# Reading a nanobody interface with a bacterial mRNA interferase

The starting design is a nanobody that rests all three CDR loops, and a little framework, against a bacterial mRNA interferase.

Target sequence: MSSSAAREIRRGDIYWLDSDETGGAIPGIPHPHVVVQDDVFNRSRIASVVVCALSSNLKRIKEPGNVLLEVGEGGLEKPSIVLVSQISAVDKARLGPYIGALSAERVEQILSGLRFQQASFFKR

Starting nanobody: EVQLVESGGGVVQPGRSLRLSCAASGFTISDYFMHWVRQAPGKGLEWIGNIGRGGYTAYNPSLKSLVTISRDDSTNTLYLQMNSLRAEDTAIYYCARFGGVYTTDLLKALDSWGKGTLVTVSS

Modelled complex:
């Protein structure tokens, strides 16, 4: 576990990350993602981490479960929307530079948004 | 001072392969997303692909079968392997570093660029 520049990955941390998909912004341009995986798993030998993408397109707040982050929160230079529908598991080694961390209150709001979305997924 | 110097360009026959190099100084390339971008004569910039901290790569889908990006962390050097070159691959090839700017504009997103190396595929 020496791949991150001596920084331990914690829930609520925001990192630059290259998207696996080309469907959002310009292919291959990294954008911020917030760690939503519990710290028990973050500290474990599990190689992956669960993240949600962030978007500077503020119209995305209208999508259910998304959370608006204000300028300066988590070290972000722009107001941002946490996209709970763009949750993914990525190898910890793929995380780019650290940006900052969200407060526990904001993390709880994101988890509530994820719970709302995931309830829909688990109904068949 | 951050510098990126591409090399390995030149004139090559169609169907051949070519490997470009990008020597980096002033920073450690394995700490960043590093990119290759090209510009054909009279055309706009075309993103080729990148390589991130863990060595994971992503590619422009239209070029994915023709190119491979790698790096050598011990020499701080980025590479672009190009195979089965075609006339339309004639371009200036640039290496660039992602600058940590929250943007969709390729020029603004990549904060350090090399001067480029010209590849001419003579048909």
């Amino acid at each position: 576990m020496s791949s991150s520049a001596a920084r331990e990955i914690r829930r609520g941390d925001i990192y630059w990350l290259d998207s696996d998909e080309t469907g959002g912004a310009i292919p291959g341009i990294p954008h911020p993602h917030v760690v939503v995986q519990d710290d028990v798993f973050n500290r474990s030998r599990i190689a992956s981490v669960v993240v949600c993408a962030l978007s500077s397109n503020l119209k995305r707040i209208k999508e259910p479960g998304n959370v608006l982050l204000e300028v300066g929160e988590g070290g972000l230079e722009k107001p941002s929307i946490v996209l709970v529908s763009q949750i993914s598991a990525v190898d910890k080694a793929r995380l780019g530079p650290y940006i900052g961390a969200l407060s526990a209150e904001r993390v709880e709001q994101i988890l509530s948004g994820l719970r709302f979305q995931q309830a829909s997924f688990f109904k068949r | 001072e951050v510098q990126l110097v591409e090399s390995g360009g030149g004139v090559v026959q169609p169907g051949r392969s070519l490997r470009l190099s990008c020597a980096a100084s002033g920073f450690t390339i394995s700490d960043y997303f590093m990119h290759w971008v090209r510009q054909a004569p009279g055309k706009g910039l075309e993103w080729i692909g990148n390589i991130g901290r863990g060595g994971y790569t992503a590619y422009n889908p239209s070029l994915k079968s023709l190119v491979t990006i790698s790096r050598d962390d011990s020499t701080n050097t980025l590479y672009l392997q190009m195979n089965s070159l075609r006339a339309e691959d004639t371009a200036i090839y640039y290496c660039a570093r992602f600058g940590g700017v929250y943007t969709t504009d390729l020029l603004k997103a990549l904060d350090s660029w090399g001067k480029g190396t010209l590849v001419t595929v003579s048909s």

With each chain numbered sequentially, binder Phe33 and Phe98 lie against target Trp16 and Pro30, binder Asn50 hydrogen-bonds to target Asp18, and binder Tyr102 reaches toward target Lys78. All structures and outcomes come from comparing computed models, not from measurement.

## 1. V101I/Y102W

Binder Val101 grazes target Trp16, while Tyr102 hydrogen-bonds to target Ser56, Lys78 and Ser80. What does enlarging both do?

The calculation favors this mutant, which becomes the baseline. Trp102 gives up the serine hydrogen bonds but adds packing against target His31, Leu54, Ser55 and Ser80. Ile101 still makes little contact, so the broad indole is the likelier contributor, though neither substitution is tested alone.

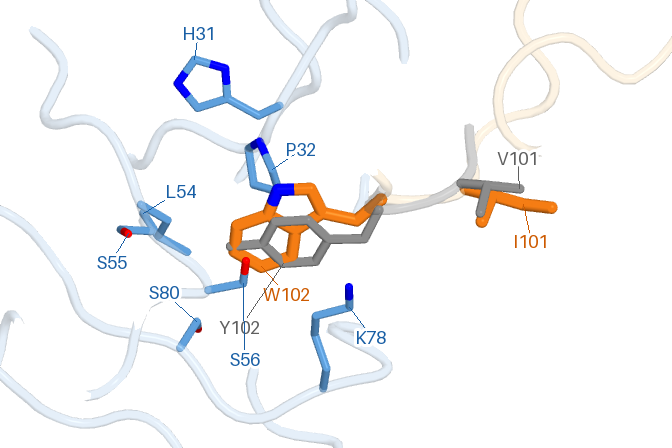
Y102W and V101I near target His31, Leu54, Ser55 and Lys78, with old side chains gray, new ones orange and target residues blue. Only one of the repeated predictions is pictured each time, with dashes for its possible hydrogen bonds; the discussion ignores those that don't recur across predictions.

## 2. A58N/G100K

Binder Ala58 just reaches target Asp18, and Gly100 skims target Trp16. How do longer, polar side chains fare?

The pair is predicted to bind more weakly and is dropped. Asn58 hydrogen-bonds to target Asp18, and Lys100 meets target Trp16 and Pro97. However, binder Tyr56 loses target Asp91 and binder Trp47 loses target Gly28, which may outweigh the gains.

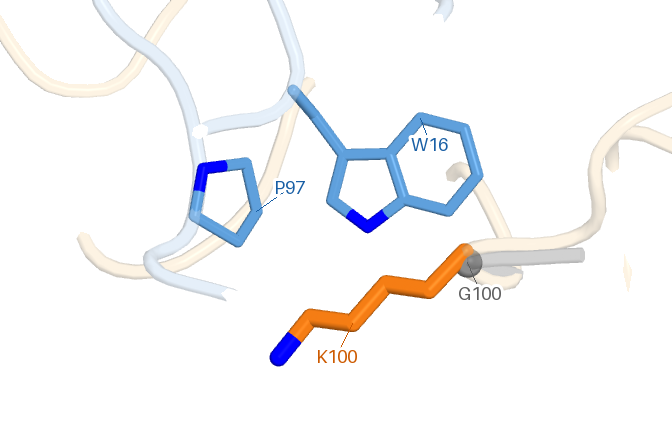
G100K beside target Trp16 and Pro97.

## 3. Y56E/L106W

Binder Tyr56 hydrogen-bonds to target Asp91, and Leu106 leans on target Ile29. What follows from a glutamate and a tryptophan?

This mutant is disfavored, so the baseline stands. The pose shifts, and Trp106 spreads over target Ile26, Pro27 and Ile29. Glu56 brings its negative charge near target Asp91, a plausible source of repulsion.

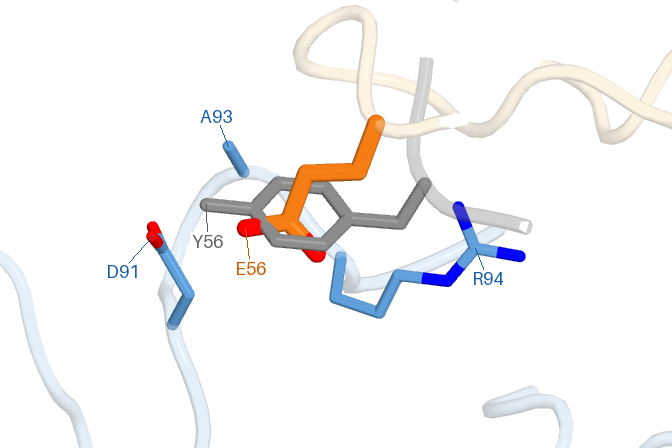
Y56E beside target Asp91, Ala93 and Arg94.

## 4. I101V/L106V

Binder Ile101 brushes target Trp16, and Leu106 rests on target Ile29. What if both become valine?

Predicted binding weakens, and neither substitution is kept. Each valine touches the same partner as its predecessor, so the contacts do not explain the result.

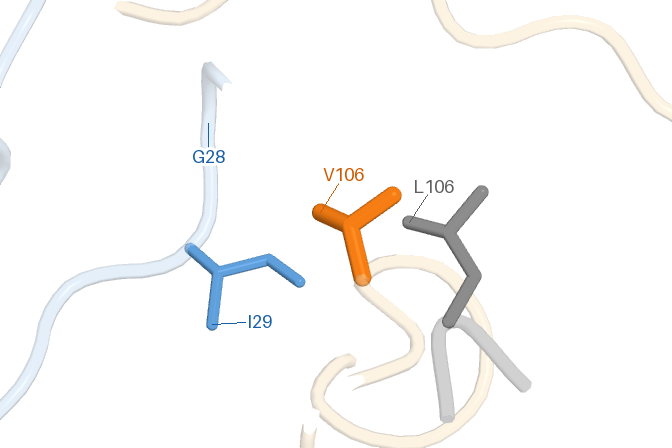
L106V near target Gly28 and Ile29.

## 5. G100I/T103Y

Binder Gly100 and Thr103 sit at the fringes of target Trp16 and Ile29, respectively. What does added bulk do?

The calculation strongly disfavors it, and the baseline stays. No reliable pose emerges. Perhaps branched isoleucine restricts a loop shape that glycine allows, or the tyrosine lacks room.

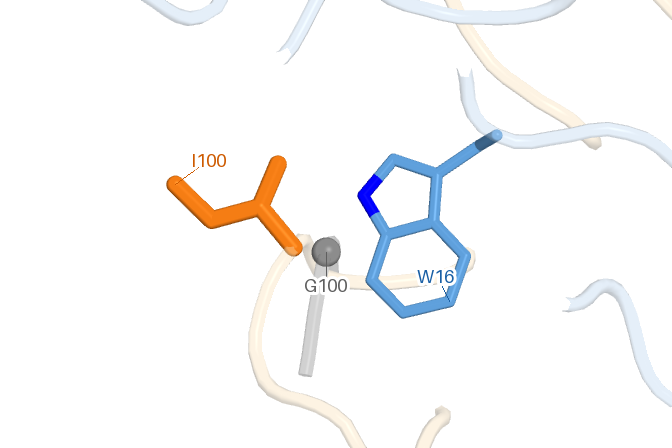
G100I next to target Trp16.

## 6. F33E/A58R

Binder Phe33 covers target Leu17, Asp18, Pro30, Gly96 and Pro97, while Ala58 grazes that same aspartate. How are charges received here?

Much weaker binding is predicted, and the mutant is set aside. Its placement is uncertain, but exchanging an aromatic ring for a carboxylate near target Asp18 could both cost packing and add repulsion.

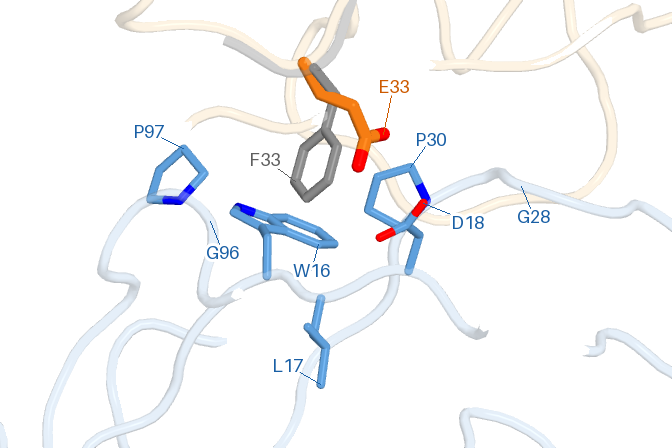
F33E, laid onto the earlier design's pose, among target Trp16, Asp18, Pro30 and Pro97.

## 7. Y56N/G100L

Binder Tyr56 lies along target Asp91, Ala93 and Arg94, and Gly100 skims target Trp16. What if the first shrinks and the second grows?

The pair is heavily disfavored and discarded, with no trustworthy pose. Lost aromatic packing or a poorly fitting leucine could be responsible.

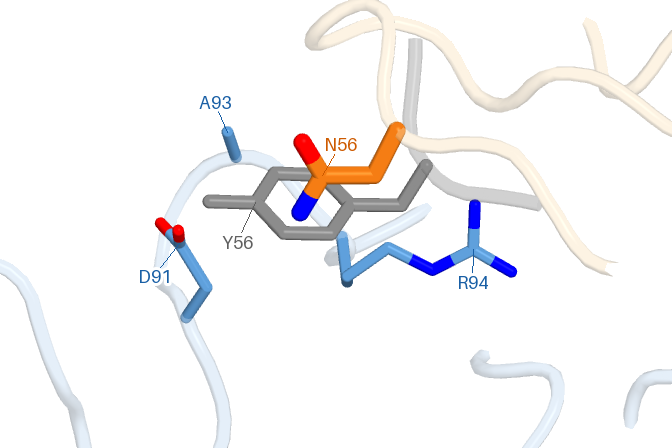
Y56N facing target Asp91, Ala93 and Arg94.

## 8. Y56K/G100I

Binder Tyr56 contacts both acidic Asp91 and basic Arg94 on the target, while Gly100 borders target Trp16. What do lysine and isoleucine bring?

Predicted binding falls sharply, leaving the baseline unchanged. Without a dependable pose, no salt bridge to target Asp91 can be assumed. Isoleucine or leucine at binder position 100 has now repeatedly accompanied large losses, which makes them suspects, although never in isolation.

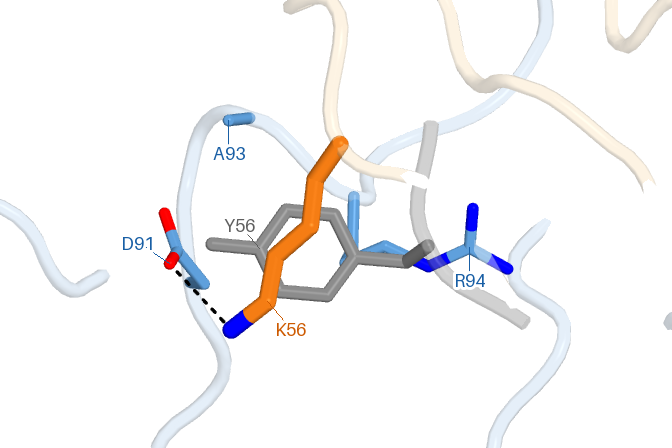
Y56K facing target Asp91, Ala93 and Arg94.

## 9. W102F/L106V

Binder Trp102 spans a target patch including Trp16, Pro32, Leu54 and Lys78, and Leu106 meets target Ile29. How do smaller hydrophobic residues compare?

They are strongly disfavored and are not retained. The model cannot place this mutant reliably. Phenylalanine may cover too little of the patch, with the shorter valine possibly adding to the cost.

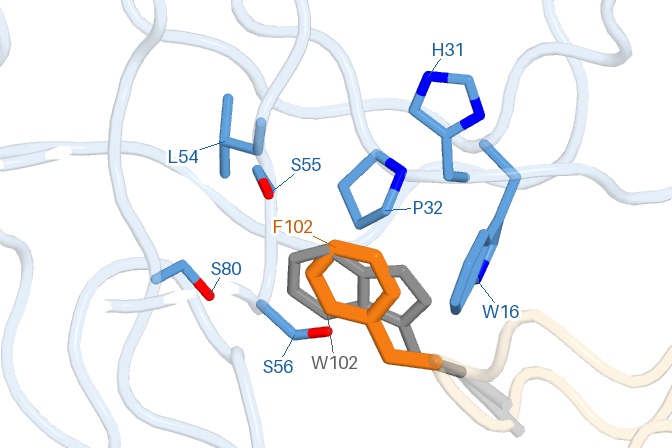
W102F among target Trp16, His31, Pro32 and Leu54.

## 10. N50L/F98R

Binder Asn50 hydrogen-bonds to target Asp18 and the Gly28 backbone, while Phe98 presses on target Trp16 and Pro30. What happens when polar becomes nonpolar and aromatic becomes charged?

The mutant is predicted to bind far more weakly, so the baseline holds. Its pose is unresolved, but leucine's side chain cannot hydrogen-bond, and arginine probably suits the nonpolar patch poorly.

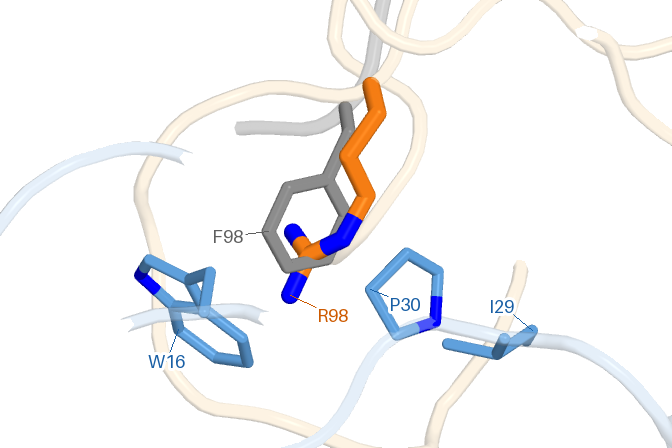
F98R near target Trp16, Ile29 and Pro30.

## 11. G100K/T104D

Binder Gly100 has only glancing contact with target Trp16, as Thr104 does with target Ile29. What do opposite charges in this loop do?

Tighter binding is predicted, and both substitutions join the baseline. Lys100 lies against target Trp16 and Pro97, while Asp104 remains peripheral and binder Trp102 loses target His31. Lysine's flexible stem may supply packing while its charge stays solvated. Since G100K also appears in disfavored mutant 2, the accompanying substitution evidently matters.

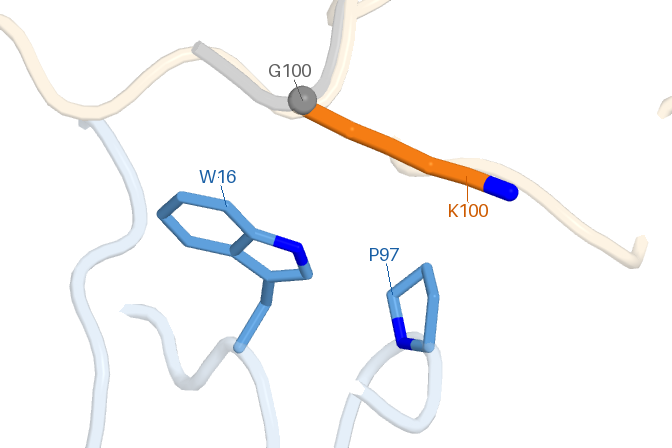
G100K beside target Trp16 and Pro97.

## 12. D31I/L106F

Binder Asp31 brushes target Ser4 and Pro97, and Leu106 now rests on target Pro27 and Ile29. How do isoleucine and phenylalanine fare?

The calculation strongly disfavors them, and neither is kept. Phe106 contacts target Ile26 and Pro27 but leaves Ile29, as does binder Ala109. Binder Trp47 and Asn50 both lose target Gly28, suggesting that the ring disturbs the fit along this target loop.

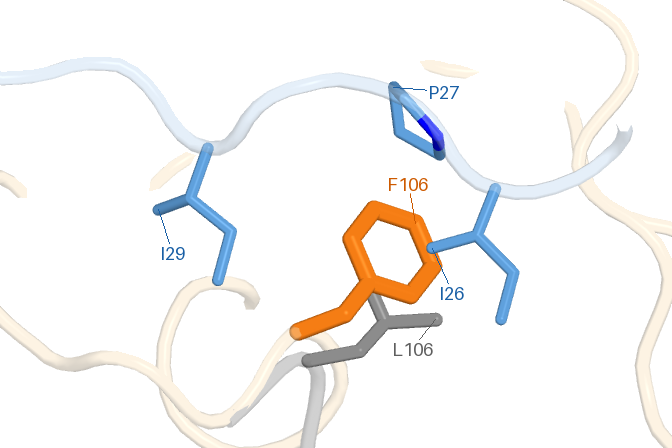
L106F alongside target Ile26, Pro27 and Ile29.

## 13. K100G/W102Y

Binder Lys100 meets target Trp16 and Pro97, while Trp102 covers the patch around target Leu54. What does restoring the starting residues do?

Predicted binding becomes much weaker, so the baseline remains. Tyr102 recovers hydrogen bonds to target Ser56 and Ser80 but abandons Leu54 and Ser55. Gly100 offers almost no contact, and binder Asn50 loses its bond to target Gly28. Broad packing appears to be worth more than the recovered bonds.

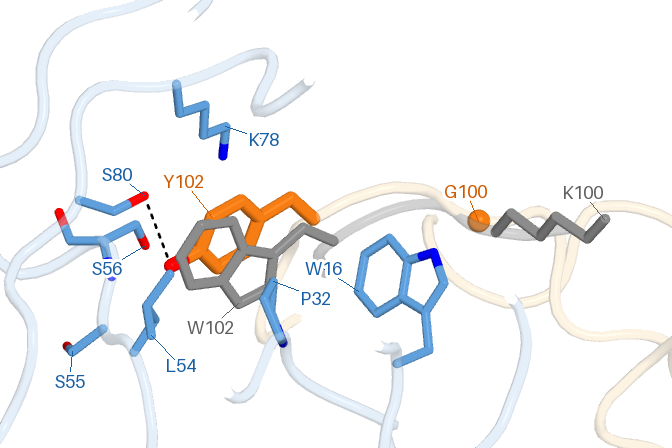
W102Y and K100G near target Trp16, Leu54, Ser56 and Ser80.

## 14. D31T/F33I

Binder Asp31 grazes target Ser4 and Pro97, and Phe33 sits among target Trp16, Asp18, Pro30 and Pro97. What if both become beta-branched?

This mutant is heavily disfavored and dropped. No credible pose is found. Isoleucine keeps position 33 hydrophobic, so the flat ring itself may matter, though a cost from Thr31 cannot be excluded.

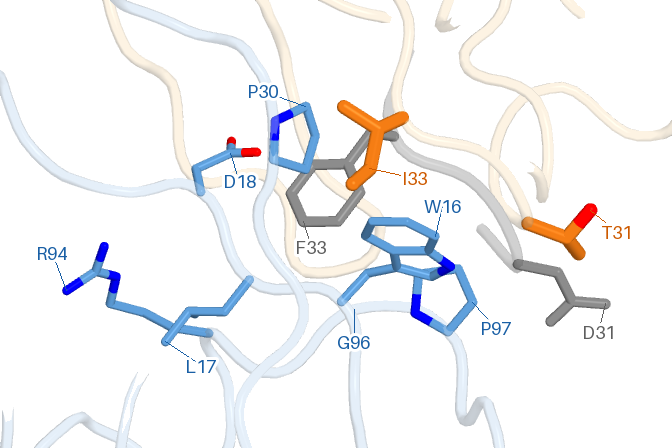
F33I and D31T near target Trp16, Asp18, Pro30 and Pro97.

## 15. R53G/W102Y

Binder Arg53 now only skirts target Ala6, Leu95 and Gly96, while Trp102 holds its patch, including target Trp16. What comes of glycine and tyrosine?

The pair is predicted to bind more weakly and is not adopted. Gly53 has no lasting contact, binder Gly54 loses its backbone hydrogen bond to target Ala93, and Tyr102 misses target Trp16, Leu54 and Ser55. Either site could contribute.

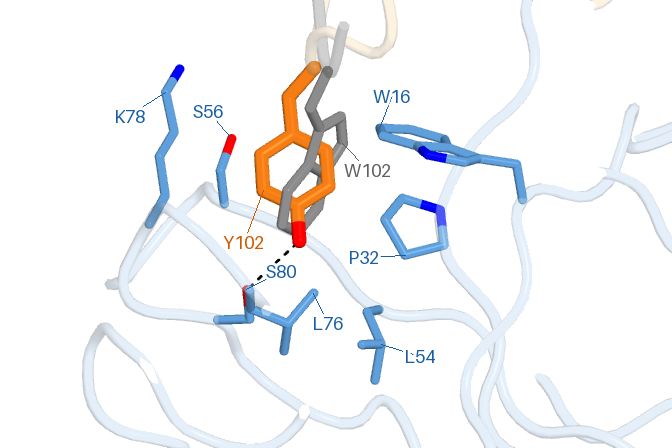
W102Y among target Trp16, Pro32, Ser56, Lys78 and Ser80.

## 16. R53N/A58N

Binder Arg53 lightly contacts target Ala6, Leu95 and Gly96, and Ala58 just reaches target Asp18. How does asparagine do at both positions?

The calculation favors this mutant, making it the baseline. Asn53 settles against target Gly96 and Pro97, and Asn58 both touches and hydrogen-bonds to target Asp18. These compact amides seem to repay the loss of binder Gly54's bond to target Ala93, though A58N was no guarantee in mutant 2.

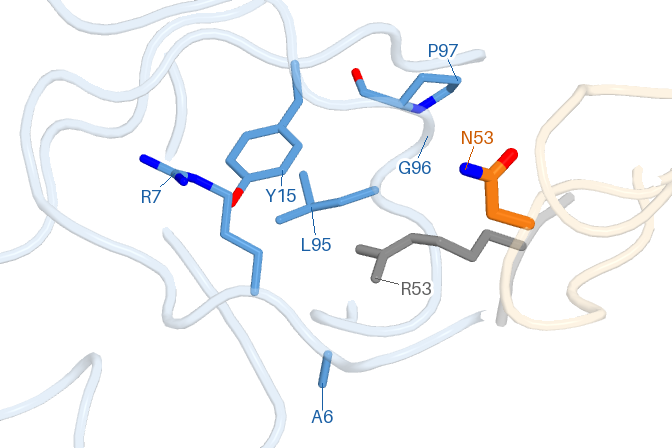
R53N near target Leu95, Gly96 and Pro97.

## 17. G54M/F98V

Binder Gly54 skims target Ala93, and Phe98 lies on target Trp16 and Pro30. What if bulk is added at one and removed at the other?

Far weaker binding is predicted, and the baseline stays. Met54 gains packing against target Ala93, but Val98 loses target Trp16, and binder Trp47 and Asn50 release target Gly28. The peripheral gain probably cannot replace the central ring.

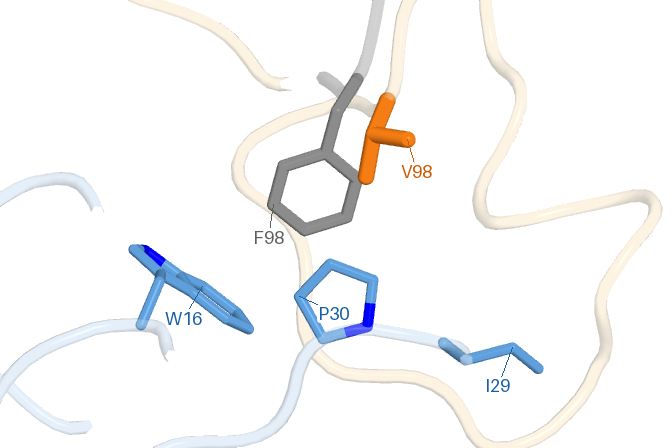
F98V near target Trp16, Ile29 and Pro30.

## 18. N58W/F98V

Binder Asn58 hydrogen-bonds to target Asp18, while Phe98 bridges target Trp16 and Pro30. How do tryptophan and valine compare?

They are strongly disfavored and discarded, with no reliable pose to inspect. Every mutant lacking Phe98 fares badly, which points to that ring, although tryptophan may also crowd target Asp18.

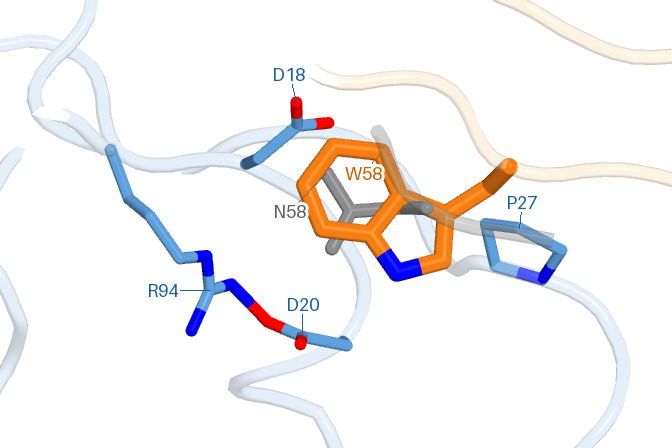
N58W among target Asp18, Asp20, Pro27 and Arg94.

## What the target asks of a binder

The best design is mutant 16, which carries R53N/A58N/G100K/V101I/Y102W/T104D. It is predicted to bind much more tightly than the start, with a confidently modelled interface.

Final nanobody: EVQLVESGGGVVQPGRSLRLSCAASGFTISDYFMHWVRQAPGKGLEWIGNIGNGGYTNYNPSLKSLVTISRDDSTNTLYLQMNSLRAEDTAIYYCARFGKIWTDDLLKALDSWGKGTLVTVSS

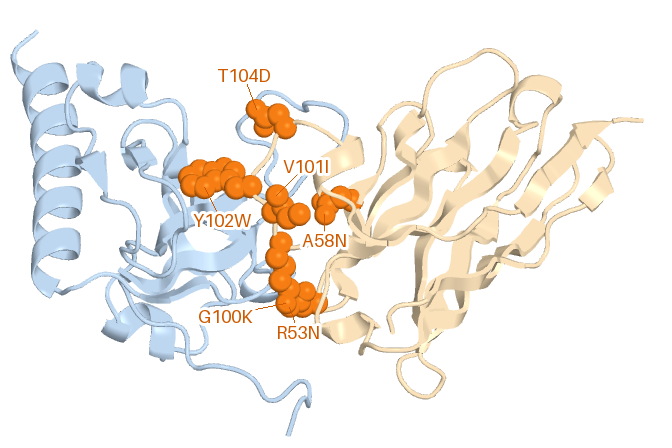
The final complex, with the target pale blue, the binder pale orange and side chains that differ from the start as orange spheres.

The predictions favor an aromatic core: binder Phe33 and Phe98 against target Trp16 and Pro30, and Trp102 across the patch around target Pro32, Leu54 and Lys78. Around it they favor compact amides, with binder Asn50 and Asn58 hydrogen-bonding to target Asp18 and Asn53 against target Gly96 and Pro97. Binder Lys100, paired with Asp104, adds packing at target Trp16. Binder Trp47, Leu106 and Ala109 line the target loop from Pro27 to Ile29, and Tyr56 rests on target Arg94.

The calculation disfavors mutants that shrink or charge the core aromatics, replace Tyr56, put isoleucine or leucine at binder position 100, or make Leu106 larger or smaller. Because the substitutions come in pairs, these preferences are firmer for combinations than for any single residue.